The target is an actinomycete NAD(P)H dehydrogenase (quinone), or possibly one domain of it. Its site combines a patch of largely nonpolar strands, a short acidic helix and loops bearing arginines. The binder is a helical miniprotein of 94 residues. Every structure and binding outcome here is computed, with nothing measured in a lab.

Target sequence: MLPLASVAAMQGRIAMYHALGEGVSPIKLKTVASAVFTRPEIATVGVSQAAIDDGEVPARTVMLPLNTNPRAKMSGLRRGFVKIFCRPATGVVIGGVVVAPNGSELILPIAIAVQNNLTVNDLAATFSVYPSLTGSITEAARQLMRHDDLD

Starting binder: HHPSLAANVTEASVEAFFRKAEPDASDEKIKRRTRRVMRALRTGDPKDVLKAIEGIFEMNNPDSGVTAEEIATLLQAIEEAHPGVGEKIYDMYQ

Folding the sequences together gives this model.
Amino acid sequence: MLPLASVAAMQGRIAMYHALGEGVSPIKLKTVASAVFTRPEIATVGVSQAAIDDGEVPARTVMLPLNTNPRAKMSGLRRGFVKIFCRPATGVVIGGVVVAPNGSELILPIAIAVQNNLTVNDLAATFSVYPSLTGSITEAARQLMRHDDLD
Amino acid sequence: HHPSLAANVTEASVEAFFRKAEPDASDEKIKRRTRRVMRALRTGDPKDVLKAIEGIFEMNNPDSGVTAEEIATLLQAIEEAHPGVGEKIYDMYQ
């Protein structure tokens, strides 16, 4: 049995356009977002925290609780968090985690970033409606920016 | 699926899952992934469970030897073993 329908379509596209990611990297092959349908949803994409902790993939990481988000405060949401993982030097986004109501929908900006090799700078610069839950994704990306290290 | 998924999960069955998912992975990597799932099943600690979930989700990729159904079955067994662990993960950074 093949994986989820979106994964099957990506597999076919990868086989046909093998050089799409300018070479086949494990990170690009793992752009399919996954979710557990517990209460709440746990959605992930890309490289895992566990792989980073094991030293399999070097990364910078951030965790941002959703309870600091102005939109979450307005609706009484006190729980949940976002994680973003990026390459140490370039800031290219390689993975993330969203634990939240509708986490499977909120993971998409991170999945797009992983798919397209966007950086945490790119995410931080991207429009986010204020107030919005997606603002936590752009704020987490902002916390990963290392402007003093880019020089 | 059996009504009690958690009762059917053993270290051997979890190891078989990861070996099927990543047939070319080293024994060390397979055993490490297996131990994480077994620790999550034993402790129910939300940090352990989240790490196990992440590791299982990594197997949802085009190169994997396991199906989405096999992934879902293992995740459902973890939730069955520790009902309400999702709520604890939700609160993990409170």
């Amino acid at each position: 049995m093949l994986p989820l329908a979106s994964v099957a379509a990506m597999q076919g596209r990868i086989a046909m356009y093998h050089a799409l990611g300018e070479g086949v990297s494990p990170i690009k092959l793992k752009t399919v977002a996954s979710a557990v349908f517990t209460r709440p949803e746990i959605a992930t994409v890309g490289v895992s925290q566990a792989a980073i902790d094991d030293g399999e993939v070097p990364a910078r990481t951030v965790m941002l609780p959703l309870n600091t988000n102005p939109r979450a405060k307005m609706s009484g949401l006190r729980r949940g968090f976002v994680k973003i993982f990026c390459r140490p030097a370039t800031g290219v986004v390689i993975g993330g985690v969203v634990v939240a109501p509708n986490g499977s929908e909120l993971i998409l900006p991170i999945a797009i970033a992983v798919q397209n090799n966007l950086t945490v700078n790119d995410l931080a610069a991207t429009f986010s409606v204020y107030p919005s839950l997606t603002g936590s994704i752009t704020e987490a990306a902002r916390q990963l920016m290392r402007h003093d290290d880019l020089d | 699926h059996h009504p009690s998924l958690a009762a059917n999960v053993t270290e051997a069955s979890v190891e078989a899952f990861f070996r099927k998912a990543e047939p070319d992975a080293s024994d060390e990597k397979i055993k490490r992934r297996t131990r994480r799932v077994m620790r999550a099943l034993r402790t129910g600690d939300p940090k352990d469970v989240l790490k196990a979930i992440e590791g299982i989700f990594e197997m949802n990729n085009p190169d994997s030897g396991v199906t989405a159904e096999e992934i879902a079955t293992l995740l459902q067994a973890i939730e069955e073993a520790h009902p309400g662990v999702g709520e604890k993960i939700y609160d993990m950074y409170q």

At the start, binder helix 2 points R32, R33 and R36 at the target's acidic D54 and E56. Helix 3 lies across the strands, and helix 5 and the tail reach the target's R79, F81 and K83.

The first candidate is R32I+E54N+F57D+Y93F. Binder R32 forms salt bridges with target D54 and E56, and binder E54 hydrogen-bonds to the backbone of target Q49. Binder F57 rests on target S34, A35, V36 and T44, while binder Y93 lies against target M63, F81 and K83, hydrogen-bonding to the lysine. Predicted binding is greatly diminished, and the starting design stays. No reliable pose emerges. A charge on a largely nonpolar patch and the loss of tyrosine's hydroxyl are both plausible causes, but neither is isolated.

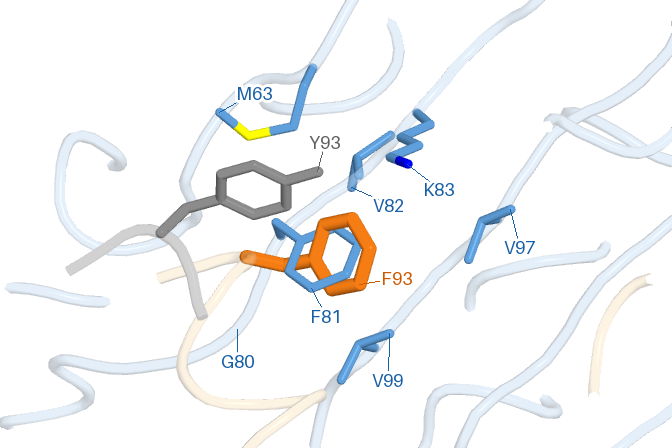
Y93F, overlaid on the earlier design's pose near target M63, F81 and K83, with the old side chain gray, the new one orange and target residues blue. Dashes in these pictures mark polar contacts in a single prediction; some don't hold up in repeat predictions, and the text doesn't count them.

F57W alone enlarges the ring that sits on target S34, A35, V36 and T44. Modelled binding is impaired, and the substitution is dropped. The tryptophan keeps S34 and V36 and reaches target M10, but leaves A35 and T44. It is probably too bulky to settle where phenylalanine does.

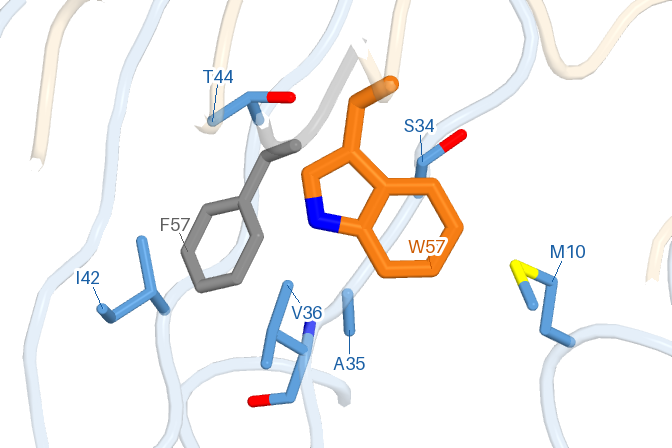
F57W with target M10, S34, A35, V36 and T44.

E79N changes a helix 4 glutamate that has no consistent contact with the target. Relative to the starting design, predicted binding is about the same, so E79 stays. The asparagine only grazes target L2, suggesting that neither polar side chain contributes much.

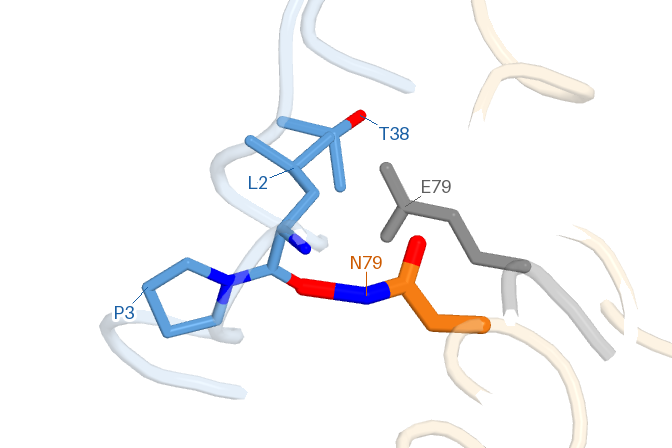
E79N near target L2, P3 and T38.

Y90A trims a helix 5 tyrosine that lies against target P40, R79, G80 and P101, with a backbone hydrogen bond to G80. This substitution improves predicted binding and becomes the best design so far. Alanine keeps the backbone bond and still touches P40 and R79. A small side chain may let the helix sit more comfortably against these loops. The contacts alone don't explain the gain, since some disappear elsewhere, including the salt bridge from binder K51 to target D53.

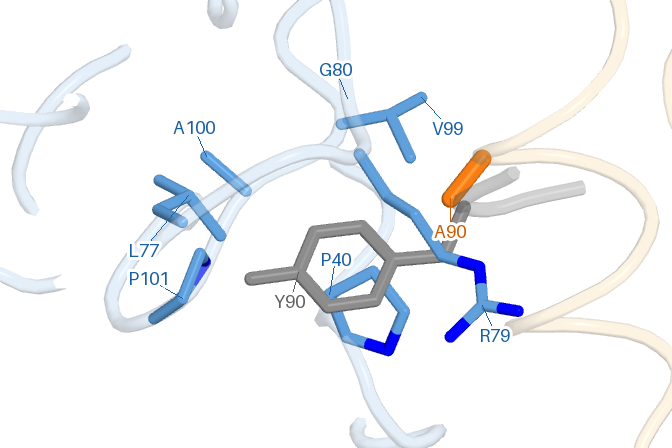
Y90A beside target P40, R79, G80 and P101.

Next comes E22Q+F57Q+I89K+Y93I. Binder E22 has no regular partner, but F57 covers the target's V36 patch, I89 nestles against target I42, F81 and V99, and Y93 meets target M63, F81 and K83. Binding is predicted to be much weaker, and the set is discarded. With no trustworthy pose to inspect, a reasonable guess is that polar glutamine and charged lysine suit these greasy surfaces poorly, with the missing tyrosine adding to the cost.

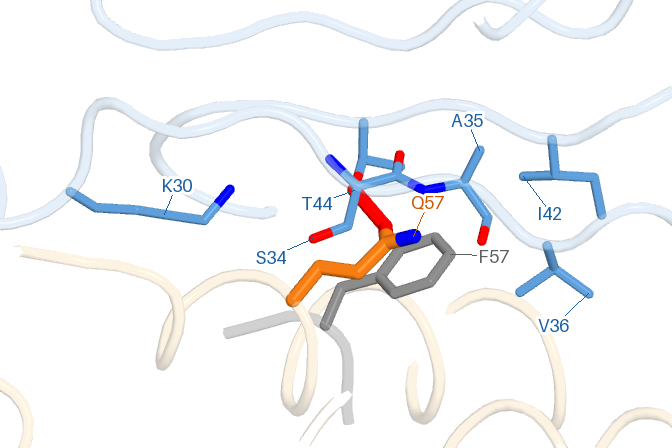
F57Q with target S34, A35, V36 and T44.

In R39K+G55R+F57L, binder R39 and G55 start without lasting contacts, while F57 again sits on target S34, A35, V36 and T44. The model gives improved binding, and all three substitutions join the best design so far. Binder K39 remains unengaged, and L57 keeps S34 and V36. The new R55 lies along target A50 and A51 and forms salt bridges with target D54 and E56, and the binder's K51 regains target D53. Arginine's long stem and positive tip suit this helix of alanines and acids, making it a likely contributor, though it is never tested alone.

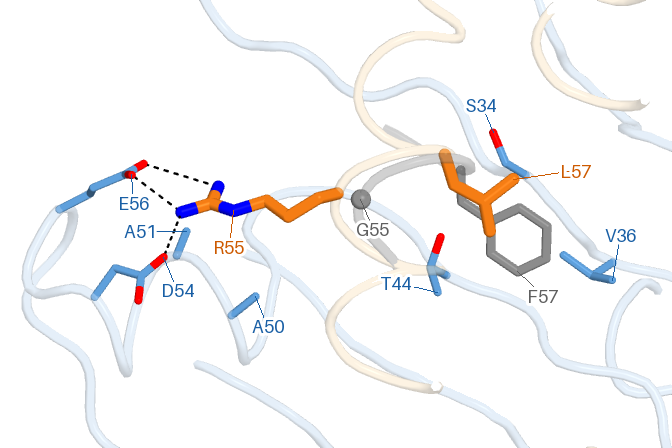
F57L and G55R with target S34, V36, A50, A51, D54 and E56.

R55I+L57I+E87D+Y93H alters that arginine, the leucine on target S34 and V36, and the tyrosine by target F81. It also shortens binder E87, which pairs with target R79 and bonds to the backbone of target R39. Compared with the best design so far, predicted binding deteriorates sharply, and nothing is kept. The binder shifts position. Its I57 and D87 still engage the target, but I55 has no salt bridges and H93 only brushes target M63, P65 and N67. Loosening two separate parts of the interface probably accounts for the drop.

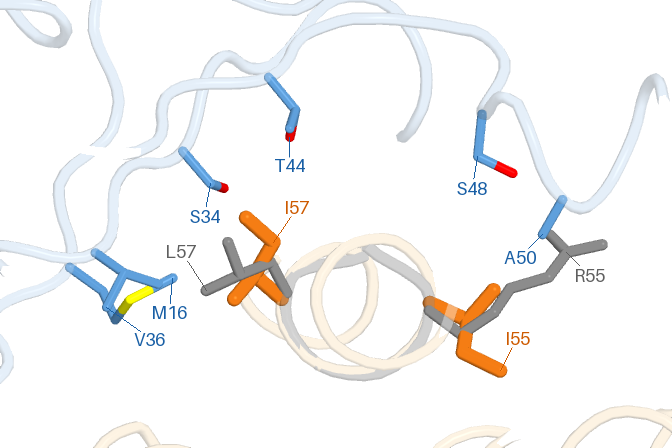
L57I and R55I near target S34, V36, T44, S48 and A50, with the old binder overlaid on the new pose.

D63Q changes a binder loop residue that just skims target I14. It has essentially no effect on predicted binding and is not retained. Glutamine does settle against target L29, but this peripheral contact seems to be worth little.

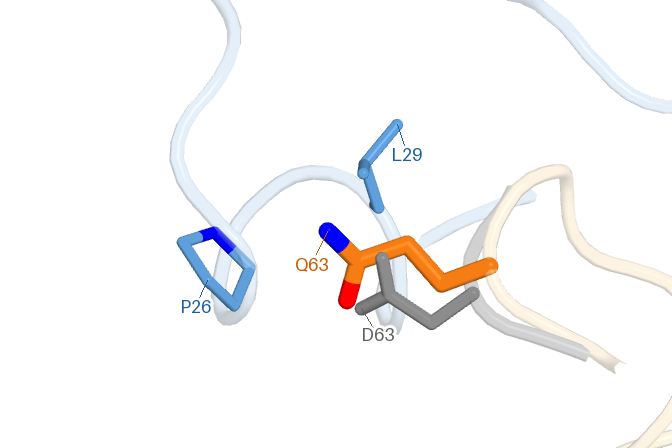
D63Q near target P26 and L29, with the old binder overlaid on the new pose.

The candidate R32Y+D63Y+A90Q replaces the arginine paired with target D54 and E56, the aspartate near target I14, and the alanine against target P40 and R79. Modelled binding is diminished, so the design stays as it is. Binder Y32 trades its salt bridges for a hydrogen bond to D54, Y63 leans on I14, and Q90 keeps alanine's contacts. Nearby, binder E87 loses its backbone bond to target R39 and gains one to target R79. Extra bulk at 90 may be nudging helix 5, although the other substitutions could share the blame.

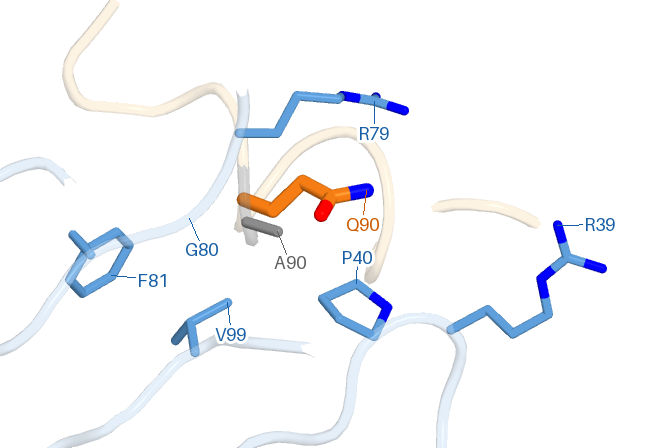
A90Q with target R39, P40, R79 and G80.

R36Y swaps out a helix 2 arginine that touches target A50 and forms a salt bridge with target D54. The prediction is for roughly unaltered binding, and R36 stays. Tyrosine rests against D54 and hydrogen-bonds to it. With other binder arginines serving the same acid, this particular charge appears dispensable.

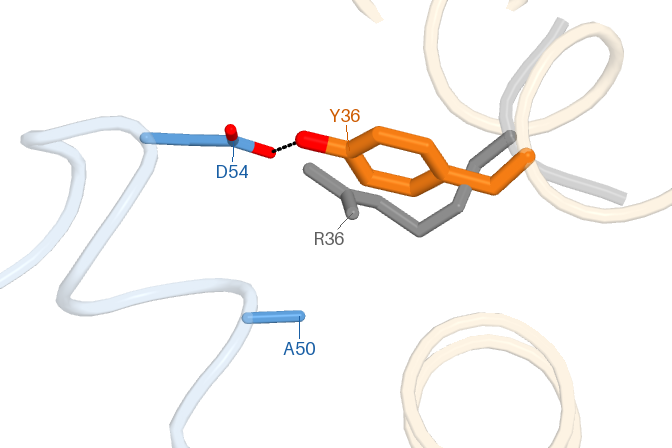
R36Y beside target A50 and D54.

P3S+A72S+E79F+G86A involves lightly engaged positions. Binder P3 has no consistent contact, binder A72 grazes target A5 and V7, binder E79 now touches the target's own P3, and binder G86 skims target T38, R39 and P40. Predicted binding improves, making this the best design so far. Neither serine holds a contact, but binder F79 covers target V36 and T38, and A86 also meets T38. Extending the nonpolar interface plausibly outweighs a few contacts lost nearby, and alanine favors a helix more than glycine does. No single substitution can be credited.

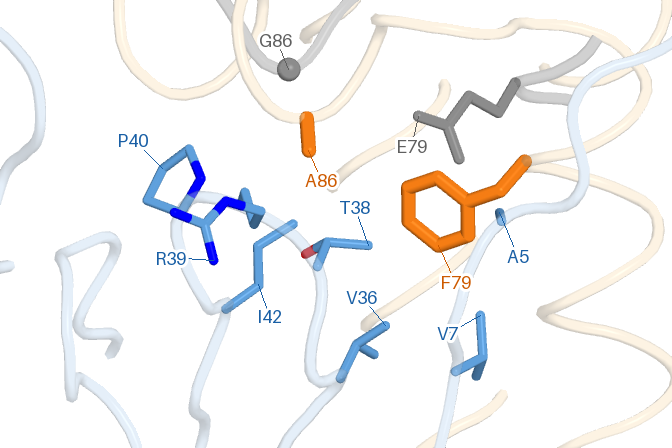
E79F and G86A with target V36, T38, R39 and P40.

Q76T changes a helix 4 residue with no regular target partner. It leaves predicted binding about where it was and is not carried forward. Threonine finds no partner either, which is the likely reason.

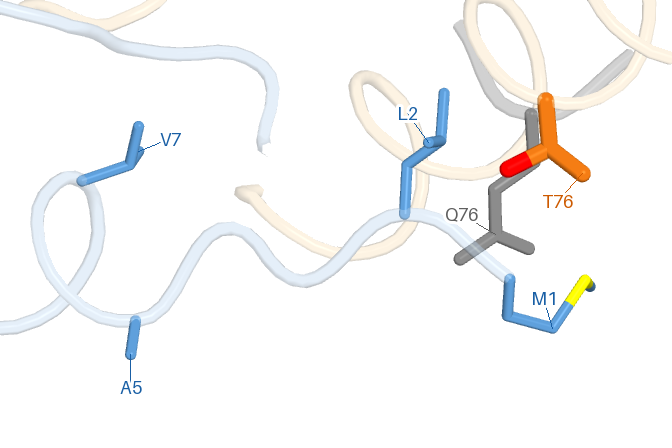
Q76T near target M1, L2, A5 and V7.

Now consider E58Q+F79K+A90Y. Binder E58 hydrogen-bonds to target S48, F79 covers target V36 and T38, and A90 sits by target P40 and R79. Binding is predicted to weaken, and the set is rejected. Binder Q58 keeps S48 and adds target V47, K79 loses V36, and Y90 reaches target P101 again. Restoring the tyrosine undoes an isolated gain, so it is a natural suspect, along with the lost ring at 79.

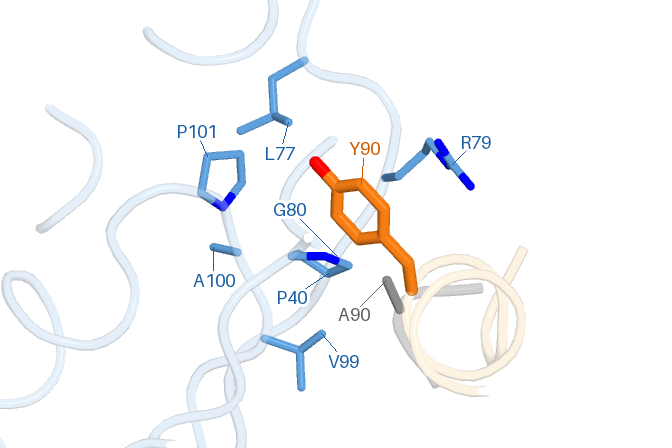
A90Y with target P40, R79, G80 and P101.

L57F+P62R+Y93R changes the leucine on target S34 and V36, a loop proline barely reaching target V32, and the tyrosine on target M63, F81 and K83. Modelled binding is impaired, and none is adopted. Binder F57 recovers target A35 and T44, while R62 finds no steady partner. R93 abandons the tyrosine's site for target P65, and binder M92 loses target F81. Since phenylalanine at 57 was compatible with earlier poses, the loosened tail is the more likely cause.

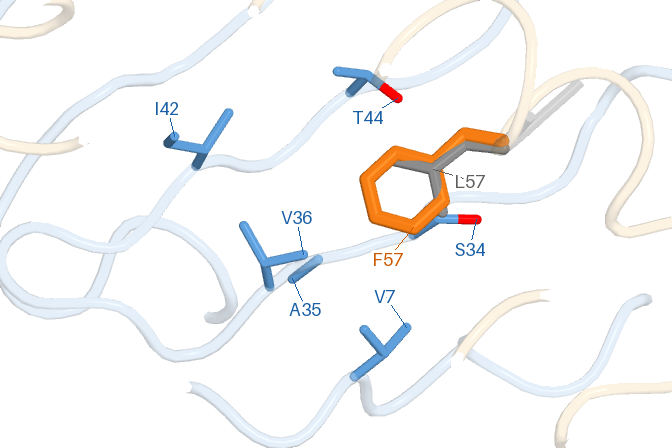
L57F with target S34, A35, V36 and T44.

In E54R+N60Y+N61W+Q76M, binder E54 starts out hydrogen-bonded to the backbone of target Q49 and A50, and binder N60 to target S34. Binder N61 grazes target L29 and V32, and Q76 is free. Against the best design so far, predicted binding falls steeply, and the candidate is set aside. No dependable pose is found. Arginine cannot accept backbone hydrogen bonds as glutamate can, and two large rings may crowd the loop, but these remain guesses.

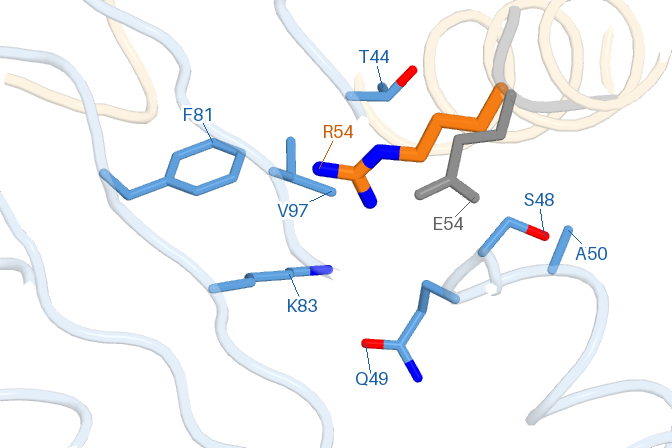
E54R, overlaid on the earlier design's pose, near target S48, Q49, A50 and K83.

R55I+N61D+F79A+A90F replaces the arginine bridging target D54 and E56, the asparagine near target V32, the ring on target V36 and T38, and the alanine by target P40. Together they impair predicted binding and are dropped. The pose moves: binder I55 only brushes target S48 and A50, D61 stays marginal, and A79 loses contact. Binder F90 spreads onto target L77 and P101, which apparently cannot make up for the missing salt bridges and nonpolar cover.

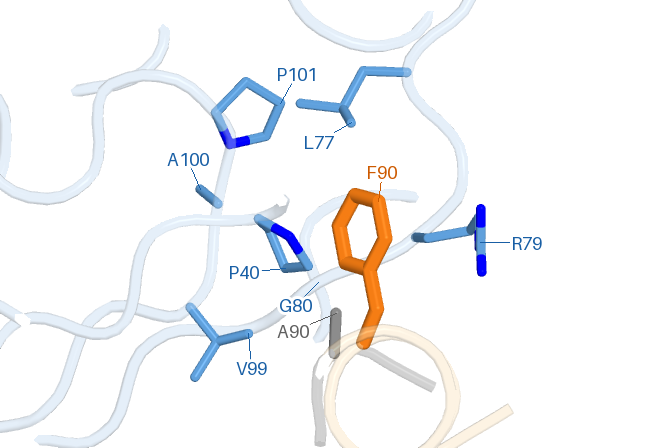
A90F with target P40, L77, R79, G80 and P101.

The candidate L50M+K51M+A90E+Y93T changes binder L50, on target F81, and binder K51, paired with target D53. It also replaces the alanine beside target R79 and the tyrosine holding target K83. Binding is expected to be diminished, so the design is unchanged. In a shifted pose, binder M50 moves to target I42, M51 loses the salt bridge, and T93 makes only glancing contacts. Binder E90 gains a salt bridge to R79, but the weaker grip around F81 and K83 may cost more.

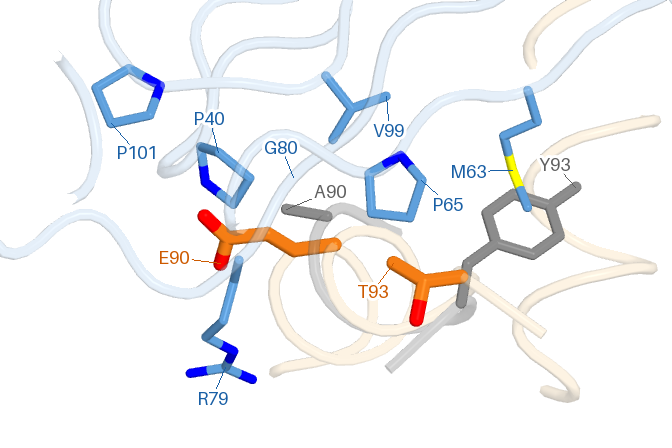
A90E and Y93T with target P40, M63, P65, R79 and G80.

R32H alone replaces the arginine that pairs with target D54 and E56. Modelled binding is nearly unaltered, and R32 stays. Histidine scarcely reaches D54, so the neighboring arginines probably suffice. This also suggests that losing R32's salt bridges was not the main trouble in the earlier combinations.

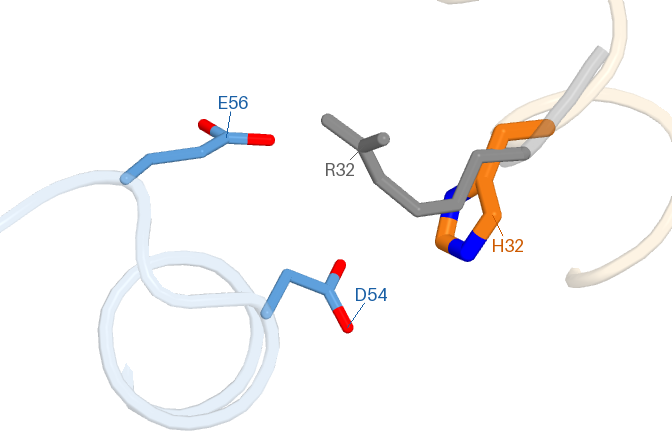
R32H beside target D54 and E56.

The best design overall carries P3S+R39K+G55R+F57L+A72S+E79F+G86A+Y90A. It has a confidently modelled interface and is predicted to bind far better than the starting design.

Final binder: HHSSLAANVTEASVEAFFRKAEPDASDEKIKRRTRRVMKALRTGDPKDVLKAIERILEMNNPDSGVTAEEISTLLQAIFEAHPGVAEKIADMYQ

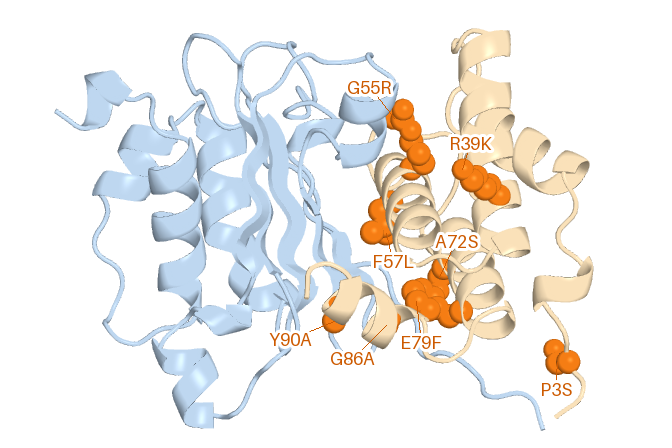
The whole final complex, with the target pale blue, the binder pale orange and side chains that differ from the start as orange spheres.

For the target's acidic D53, D54 and E56, the predictions favor a cluster of positive binder side chains, including K51 and R55. Either R32 or R36 can be replaced singly with little effect. Across the strands, they favor nonpolar cover: leucine or phenylalanine at binder 57, phenylalanine at 79 with alanine at 86 near target V36 and T38, and L50, I89 and M92 around target F81. Tryptophan at 57 is disfavored, and polar residues at 57 or 89 appear only in candidates with no reliable pose.

At binder 90, the predictions favor a small side chain, with the backbone bonding to target G80 and the binder's E87 and D91 pairing with target R79. They also support keeping binder E54, E58 and N60 for hydrogen bonds, and Y93 against target M63, F81 and K83. Every candidate replacing that tyrosine fares worse, though always alongside other substitutions. Apart from alanine at 90, these preferred residues are mostly inferred from combinations and contacts, and adding contacts for their own sake is no guarantee of better predicted binding.